Researcher: The target is a type II toxin-antitoxin system RelE/ParE family toxin from Streptomycetaceae.

Target sequence: MTYRLRLDPTVHADYRSLPDDARRDLAVCLLDALADPLAASTAYGVDDGVFRTIARGRVTGVIVIGDDTIALVQLTHLG

Starting minibinder: NNNERKPAILIVKVFDENGNIVDQGVFLMKDRDDFEDALILLTAETLDMEAEVLDAEKFRAKYEDRLREGRAPFMAFIRRLKRLRRARQ

This is the structural model for those sequences.
């Protein structure tokens, strides 16, 4: 399965605030999600297989898994 | 697929506020480290974009005319994105 990653502008402000190590952590978990989104993520609340949580280090994101896309729609850094 | 080190093709499309593609690039990523570096740089520009990752063995021939290899062409693309971001602020 090939996925396209969508970097949605709704997370731009949060992304701009990330330090470099958090950006690297985010890049790692996005790559893992592109390879195998369900294995690389956990449920976001009720597990619907569509809204998933990704996390690494102090970074947490929420992705939406579509037919051929993964959209990052929420980003939190626990500074 | 898994976290193995194998080459892949990264396709990036950048959109304006109306959903039109205003820039794009096709790049060979030699390994996972290249992908991590590329995503770090792309996400720093805070533009509306899509990134697609394709198996290079399967797709290299399809994209050969557009495919750029090495750091220099990718950094040239990043510089174009920085100019685009500043023009929209």
């Amino acid at each position: 399965m090939t996925y396209r990653l969508r970097l949605d502008p709704t997370v731009h402000a949060d992304y701009r605030s990330l330090p470099d190590d958090a950006r690297r952590d985010l890049a790692v978990c996005l790559l893992d999600a592109l390879a195998d989104p369900l294995a690389a993520s956990t449920a976001y609340g009720v597990d619907d297989g569509v809204f998933r949580t990704i996390a690494r280090g102090r970074v947490t994101g929420v992705i939406v898994i579509g037919d051929d896309t993964i959209a990052l729609v929420q980003l939190t850094h626990l500074g | 697929n898994n976290n193995e080190r194998k080459p892949a093709i990264l396709i990036v499309k950048v959109f304006d506020e109306n959903g039109n593609i205003v820039d794009q690039g096709v790049f060979l990523m030699k390994d996972r480290d290249d992908f991590e570096d590329a995503l770090i740089l792309l996400t720093a520009e805070t533009l509306d974009m899509e990134a697609e990752v394709l198996d290079a063995e399967k797709f290299r021939a399809k994209y050969e005319d557009r495919l750029r290899e090495g750091r220099a062409p990718f950094m040239a693309f990043i510089r174009r994105l920085k100019r685009l971001r500043r023009a929209r602020q």

Modeller: All structures and outcomes here are computed predictions, assessed at the binding interface, and none is measured.

Researcher: What happens with T46->G, in a binder loop?

Modeller: The mutant ranks higher and becomes the current lead. Threonine rests against target H12 and R16, and its backbone hydrogen-bonds to H12. Glycine keeps only that bond. Elsewhere, binder F15 meets target R6, while binder T43 loses its hydrogen bond to target Y15. The loop may settle more easily without a side chain here.

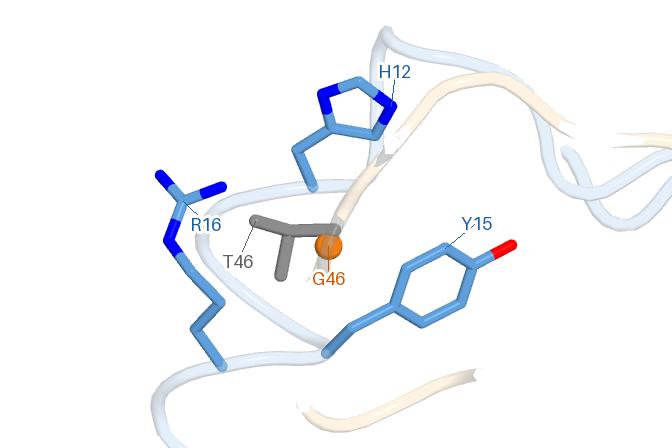
T46->G beside target H12, Y15 and R16, with the old side chain in gray, the new residue in orange and target residues in blue. Dashes in these pictures mark polar contacts in a single prediction; the discussion ignores those that don't recur across predictions.

Researcher: With G46 carried forward, what about E52->D, in the binder's third strand?

Modeller: This is computed to be unfavorable. Glutamate reaches target T2 and R4, whereas the shorter aspartate reaches only R4. Binder E50 gains packing against target R4, but both it and binder F15 stop lying against target R6. Keeping the negative charge is evidently not enough.

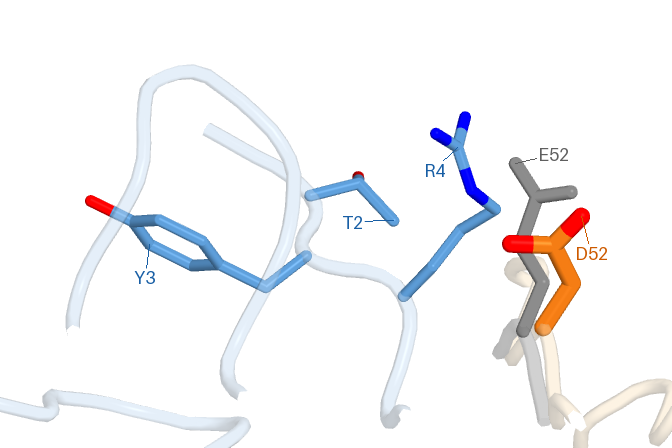
E52->D with target T2, Y3 and R4.

Researcher: How does G46->Y fare in the loop?

Modeller: It ranks far lower than the current lead. Glycine makes a backbone hydrogen bond to target H12, but the tyrosine mutant cannot be placed reliably on the target, so its contacts are unknown. A large ring may crowd this loop.

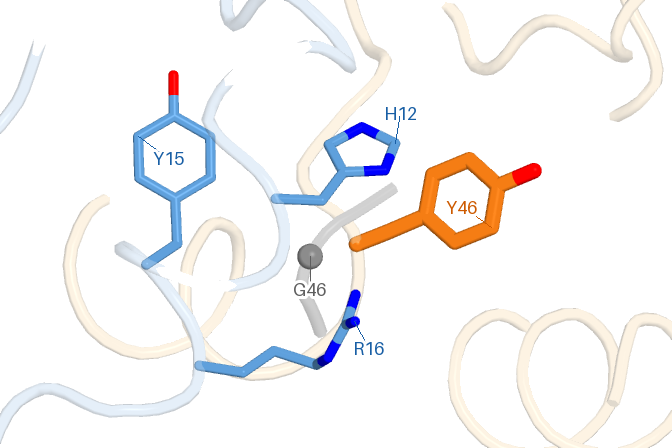
G46->Y laid onto the earlier design's pose, near target H12, Y15 and R16.

Researcher: And E52->L, which removes that strand residue's charge?

Modeller: The ranking is essentially unchanged, and E52 stays. Like aspartate, leucine touches target R4 and gives up T2. Neither the charge nor the T2 contact seems essential, so aspartate's penalty may come from the accompanying changes around target R6.

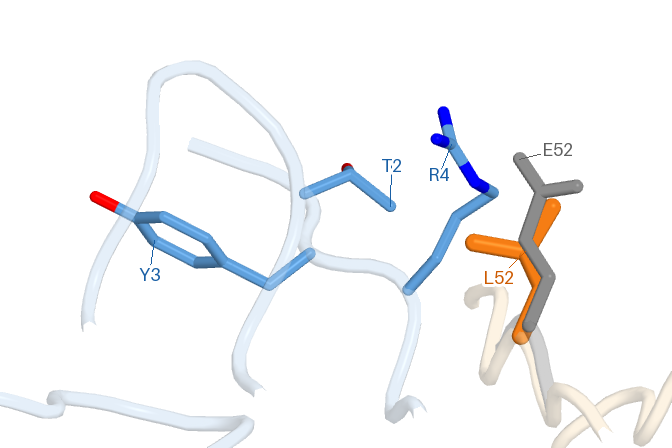
E52->L alongside target T2, Y3 and R4.

Researcher: What does A51->R do, next door in the same strand?

Modeller: It is computed to be strongly unfavorable. Alanine pairs with target L5 through a hydrogen bond between their backbones. With arginine, no dependable arrangement of the complex emerges. Its long, charged side chain probably fits poorly where the two strands meet.

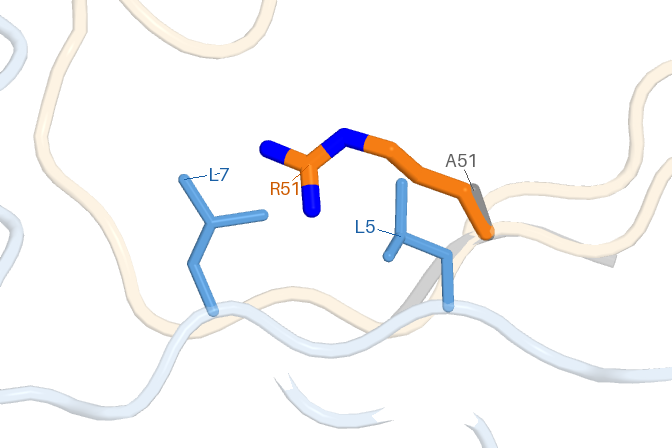
A51->R with target L5 and L7.

Researcher: What about L39->A, in the binder's first helix?

Modeller: That mutant ranks lower. Alanine still touches target A27 and L31, as leucine does, but the binder shifts. Among the changes, binder D37 loses its salt bridge to target R24, and binder R32 leaves target L31 and approaches the similarly charged target R56. Leucine's bulk likely helps seat one helix against the other.

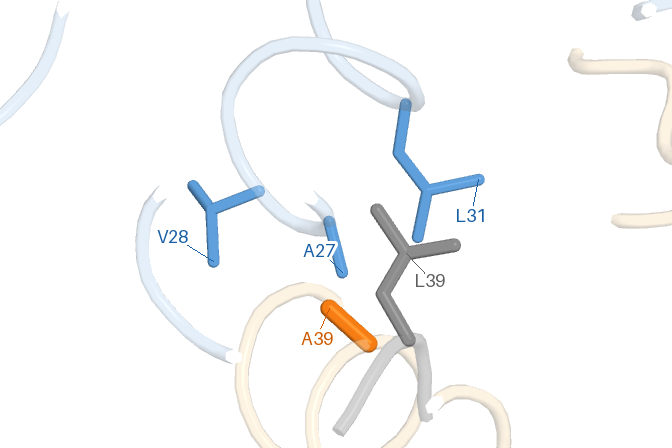
L39->A near target A27, V28 and L31, with the old binder laid onto the new pose.

Researcher: Back in the loop, how does G46->S compare?

Modeller: The replacement is computed to be unfavorable. Serine preserves the backbone hydrogen bond to target H12 and also leans on that residue. Since even this small side chain carries a cost, the loop may need a backbone shape that glycine adopts more readily.

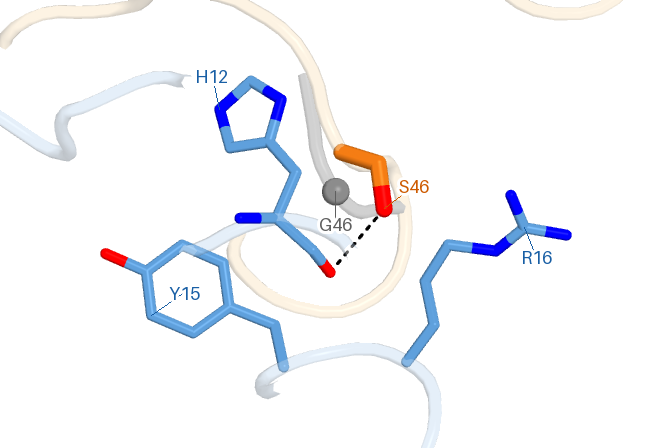
G46->S beside target H12, Y15 and R16.

Researcher: What comes of D33->R, a charge reversal in the first helix?

Modeller: It ranks higher, and R33 joins G46 in the current lead. Aspartate has no consistent target contact, while arginine lies against target R24. Binder E50 also gains packing against target R4. Neighboring positive charges would normally repel, but arginines can stack their flat ends, and nearby acidic binder residues may offset the charge.

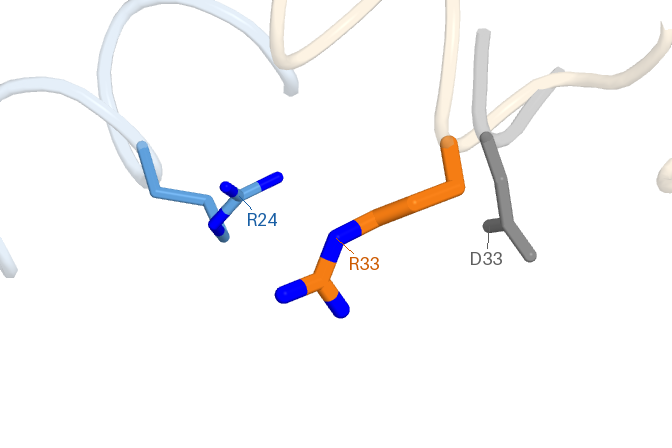
D33->R with target R24.

Researcher: And R33->W at that same site?

Modeller: Tryptophan ranks lower. It removes the pairing of like charges, but also loses the contact with target R24 and finds no lasting substitute. Arginine's flexible reach seems more useful here than bulk alone.

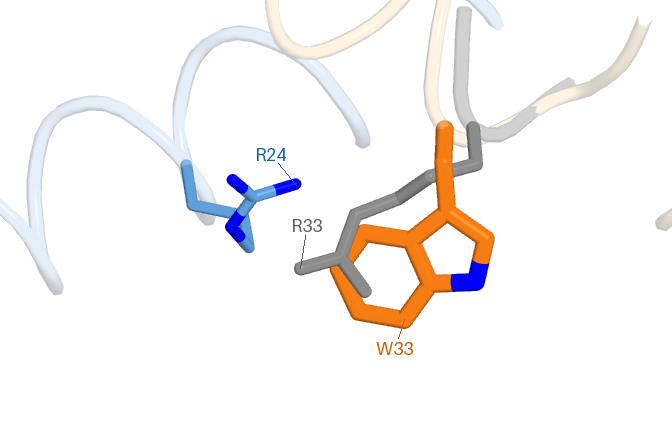
R33->W with target R24.

Researcher: How about L47->V, in the binder loop?

Modeller: It is computed to be about neutral, so L47 remains. Both side chains only graze target L7. Binder E50 loses its packing against target R4 with no evident cost, and a somewhat smaller hydrophobic residue appears adequate at this loop position.

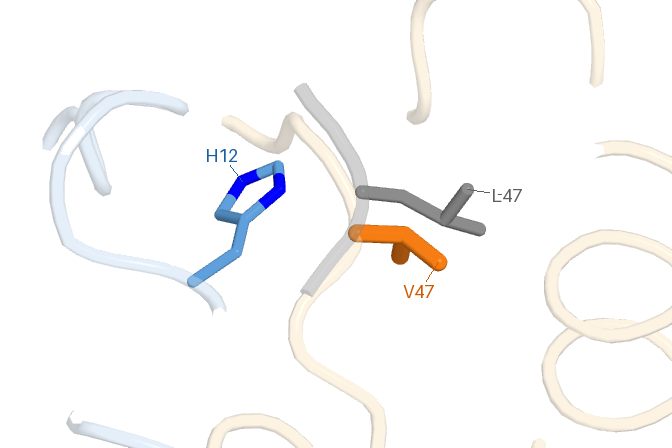
L47->V near target H12.

Researcher: What is the result for G46->H?

Modeller: This mutant ranks lower. In the current lead, glycine only brushes target P9 and H12. Histidine makes a backbone hydrogen bond to H12 and presses against target H12, Y15 and R16. Those added contacts do not explain the drop, though strain in the loop would fit every replacement tried here.

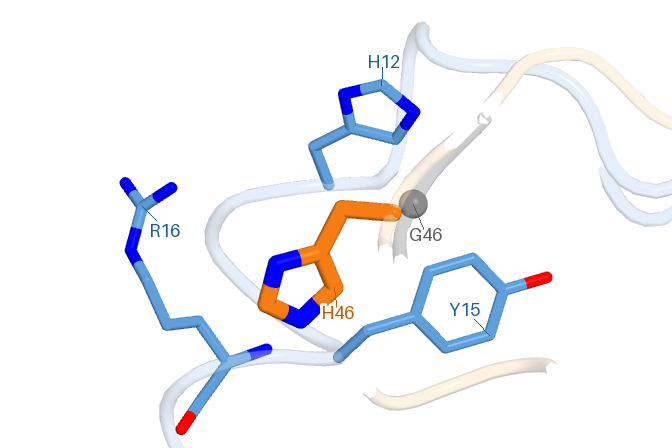
G46->H among target H12, Y15 and R16.

Researcher: And A44->S, toward the end of the first helix?

Modeller: It ranks level with the current lead, which keeps A44. Alanine lightly touches target R16 and R23, whereas serine forms a backbone hydrogen bond to R16. Binder T43 regains its hydrogen bond to target Y15, and binder E52 loses target T2. The extra bonds bring no net predicted gain, perhaps because they replace bonds to water.

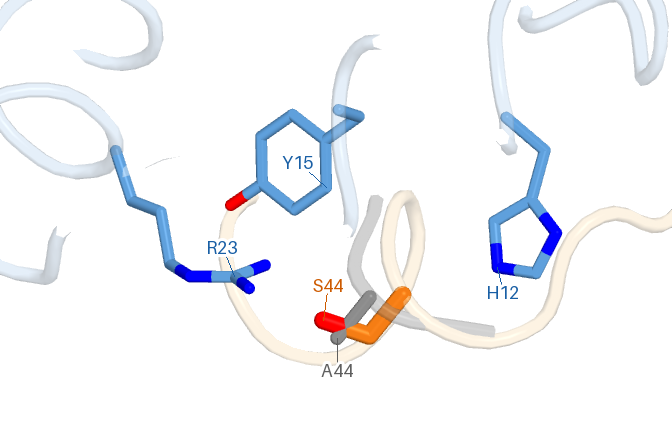
A44->S with target H12, Y15 and R23.

Researcher: What does A51->P do in the third strand?

Modeller: Proline is computed to be unfavorable. It touches target L5 but loses alanine's backbone hydrogen bond to it, consistent with proline having no amide hydrogen to donate. Binder M49 also loses its backbone bond and packing with target L7, and binder D48 parts from target P9. The strand pairing appears to loosen beyond the replaced residue.

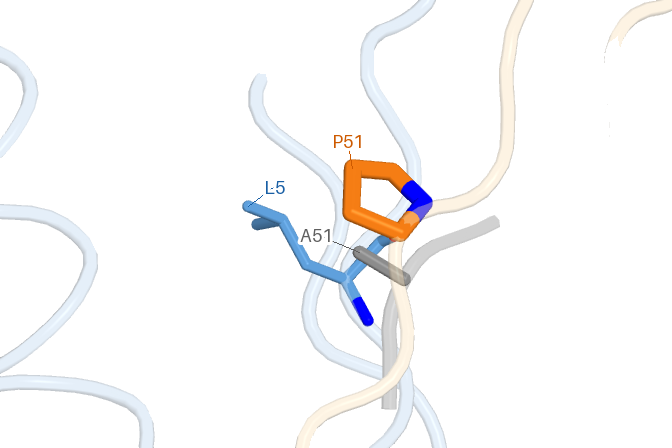
A51->P beside target L5.

Researcher: Where does L47->A rank?

Modeller: Lower than the current lead. Leucine skims target L7, alanine skims target L7 and H12, and binder L54 gains a contact with target T2. These contacts do not account for the result. Since valine is tolerated, some hydrophobic bulk may be needed to support the binder's own loop.

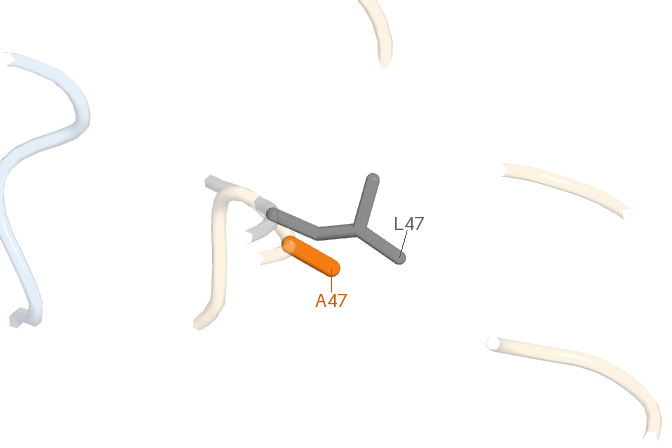
L47->A, with no target residue close enough to be drawn.

Researcher: What about T43->I, in the first helix?

Modeller: It ranks far higher and enters the current lead alongside R33 and G46. Both residues sit against target L7 and Y15, but isoleucine exchanges a hydroxyl for a larger hydrocarbon group, which likely suits this hydrophobic patch better. Target Y15 also gains a hydrogen bond with the backbone of binder I40 and a contact with binder A44, while binder D48 loses touch with target P9.

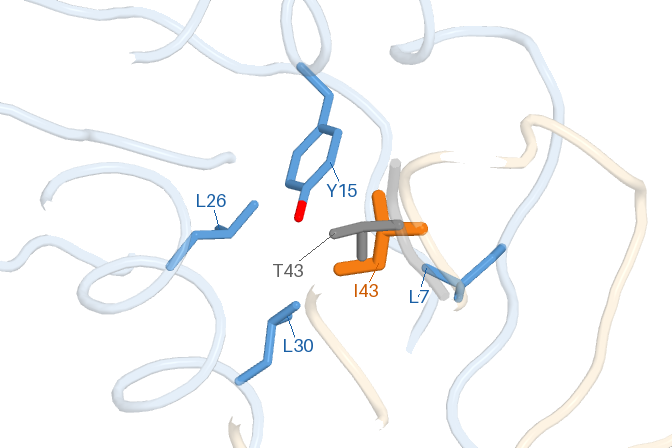
T43->I with target L7, Y15, L26 and L30.

Researcher: On that background, how does A51->F fare?

Modeller: It is computed to be unfavorable. Phenylalanine retains the backbone bond to target L5 and adds packing against it, but binder M49 loses its backbone bond to target L7. The ring may wedge the paired strands apart.

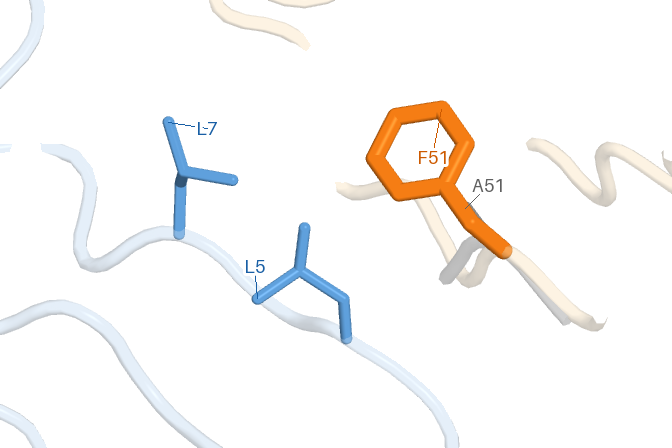
A51->F near target L5 and L7.

Researcher: And A51->V?

Modeller: There is no appreciable change in rank, and A51 is retained. Valine makes the same backbone bond to target L5 and adds no contacts. A compact side chain seems acceptable provided the strand pairing survives.

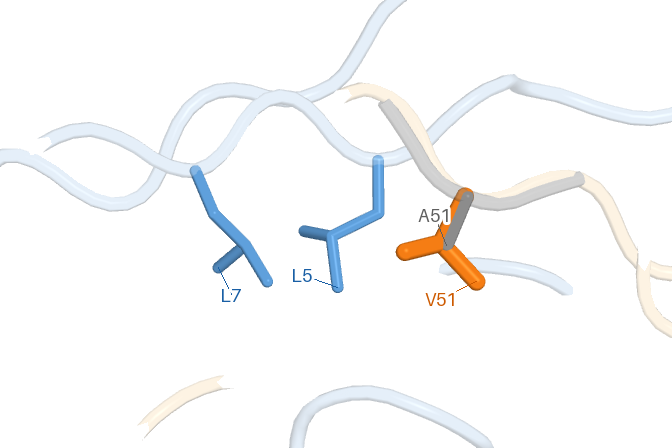
A51->V near target L5 and L7.

Researcher: What happens with F15->Y, in the binder's first strand?

Modeller: The replacement is computed to be roughly neutral, so F15 stays. Phenylalanine rests on target R6, while tyrosine has no persistent target contact. That suggests this particular contact contributes little.

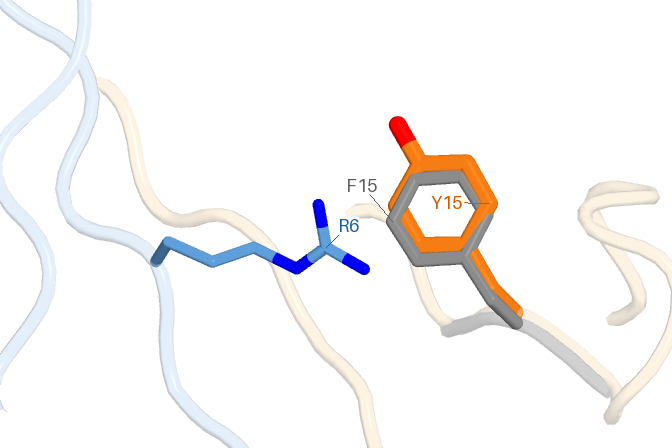
F15->Y with target R6.

Researcher: How about M49->D, in the third strand?

Modeller: It ranks far lower. Methionine both pairs with the backbone of target L7 and nestles against that residue. The aspartate mutant yields no trustworthy placement on the target. A charge beside leucine is probably costly, and aspartate is also a poor strand former.

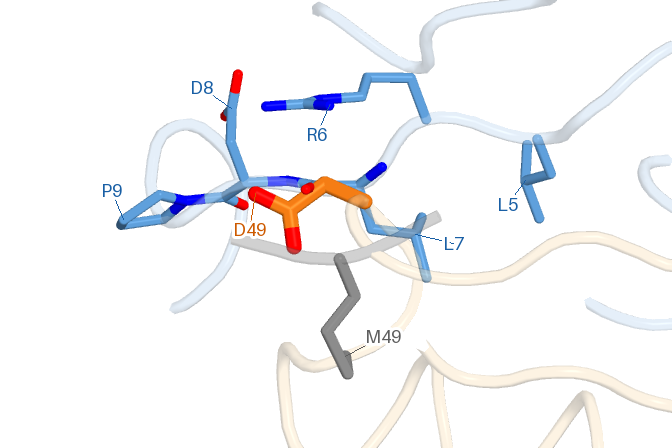
M49->D laid onto the earlier design's pose, along target L5, R6, L7, D8 and P9.

Researcher: Which design ranks highest overall?

Modeller: The one carrying D33->R + T43->I + T46->G. It ranks far higher than the start, and its interface is predicted with confidence.

Its sequence: NNNERKPAILIVKVFDENGNIVDQGVFLMKDRRDFEDALILLIAEGLDMEAEVLDAEKFRAKYEDRLREGRAPFMAFIRRLKRLRRARQ

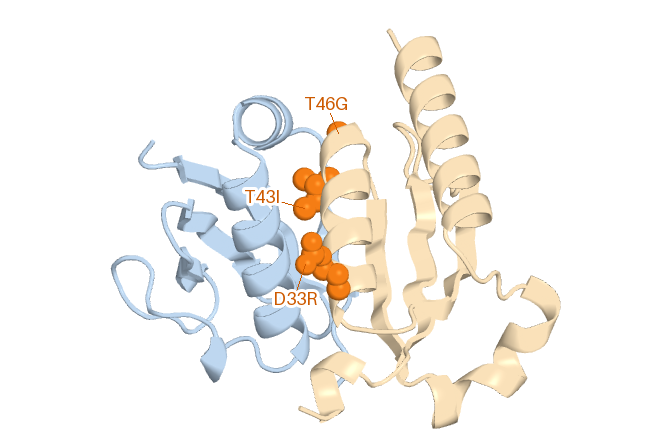
The whole final complex, with the target in pale blue, the binder in pale orange and the side chains that differ from the start as orange spheres.

Researcher: What does this target want from a binder?

Modeller: The predictions favor a helix lying across the target's hydrophobic surface and a strand paired with its backbone. On the binder helix, they prefer isoleucine to threonine at 43, against target L7 and Y15, and leucine to alanine at 39, against target A27 and L31. Beside target R24, which forms salt bridges with binder E36 and D37, arginine is favored at binder position 33 over aspartate or tryptophan.

On the strand, the predictions favor keeping the backbone bonds from binder M49 and A51 to target L7 and L5. That points to a hydrophobic residue such as methionine at 49, avoiding aspartate, and alanine or valine at 51, avoiding proline, phenylalanine and arginine. Binder D48 and E50 supply salt bridges to the arginines of the target strand, though no mutant tests them. Binder position 52 accepts glutamate or leucine better than aspartate.

In the binder's connecting loop, the predictions favor glycine at 46 and leucine or valine over alanine at 47. Side chains at 46 are best avoided, even when they add contacts with the target.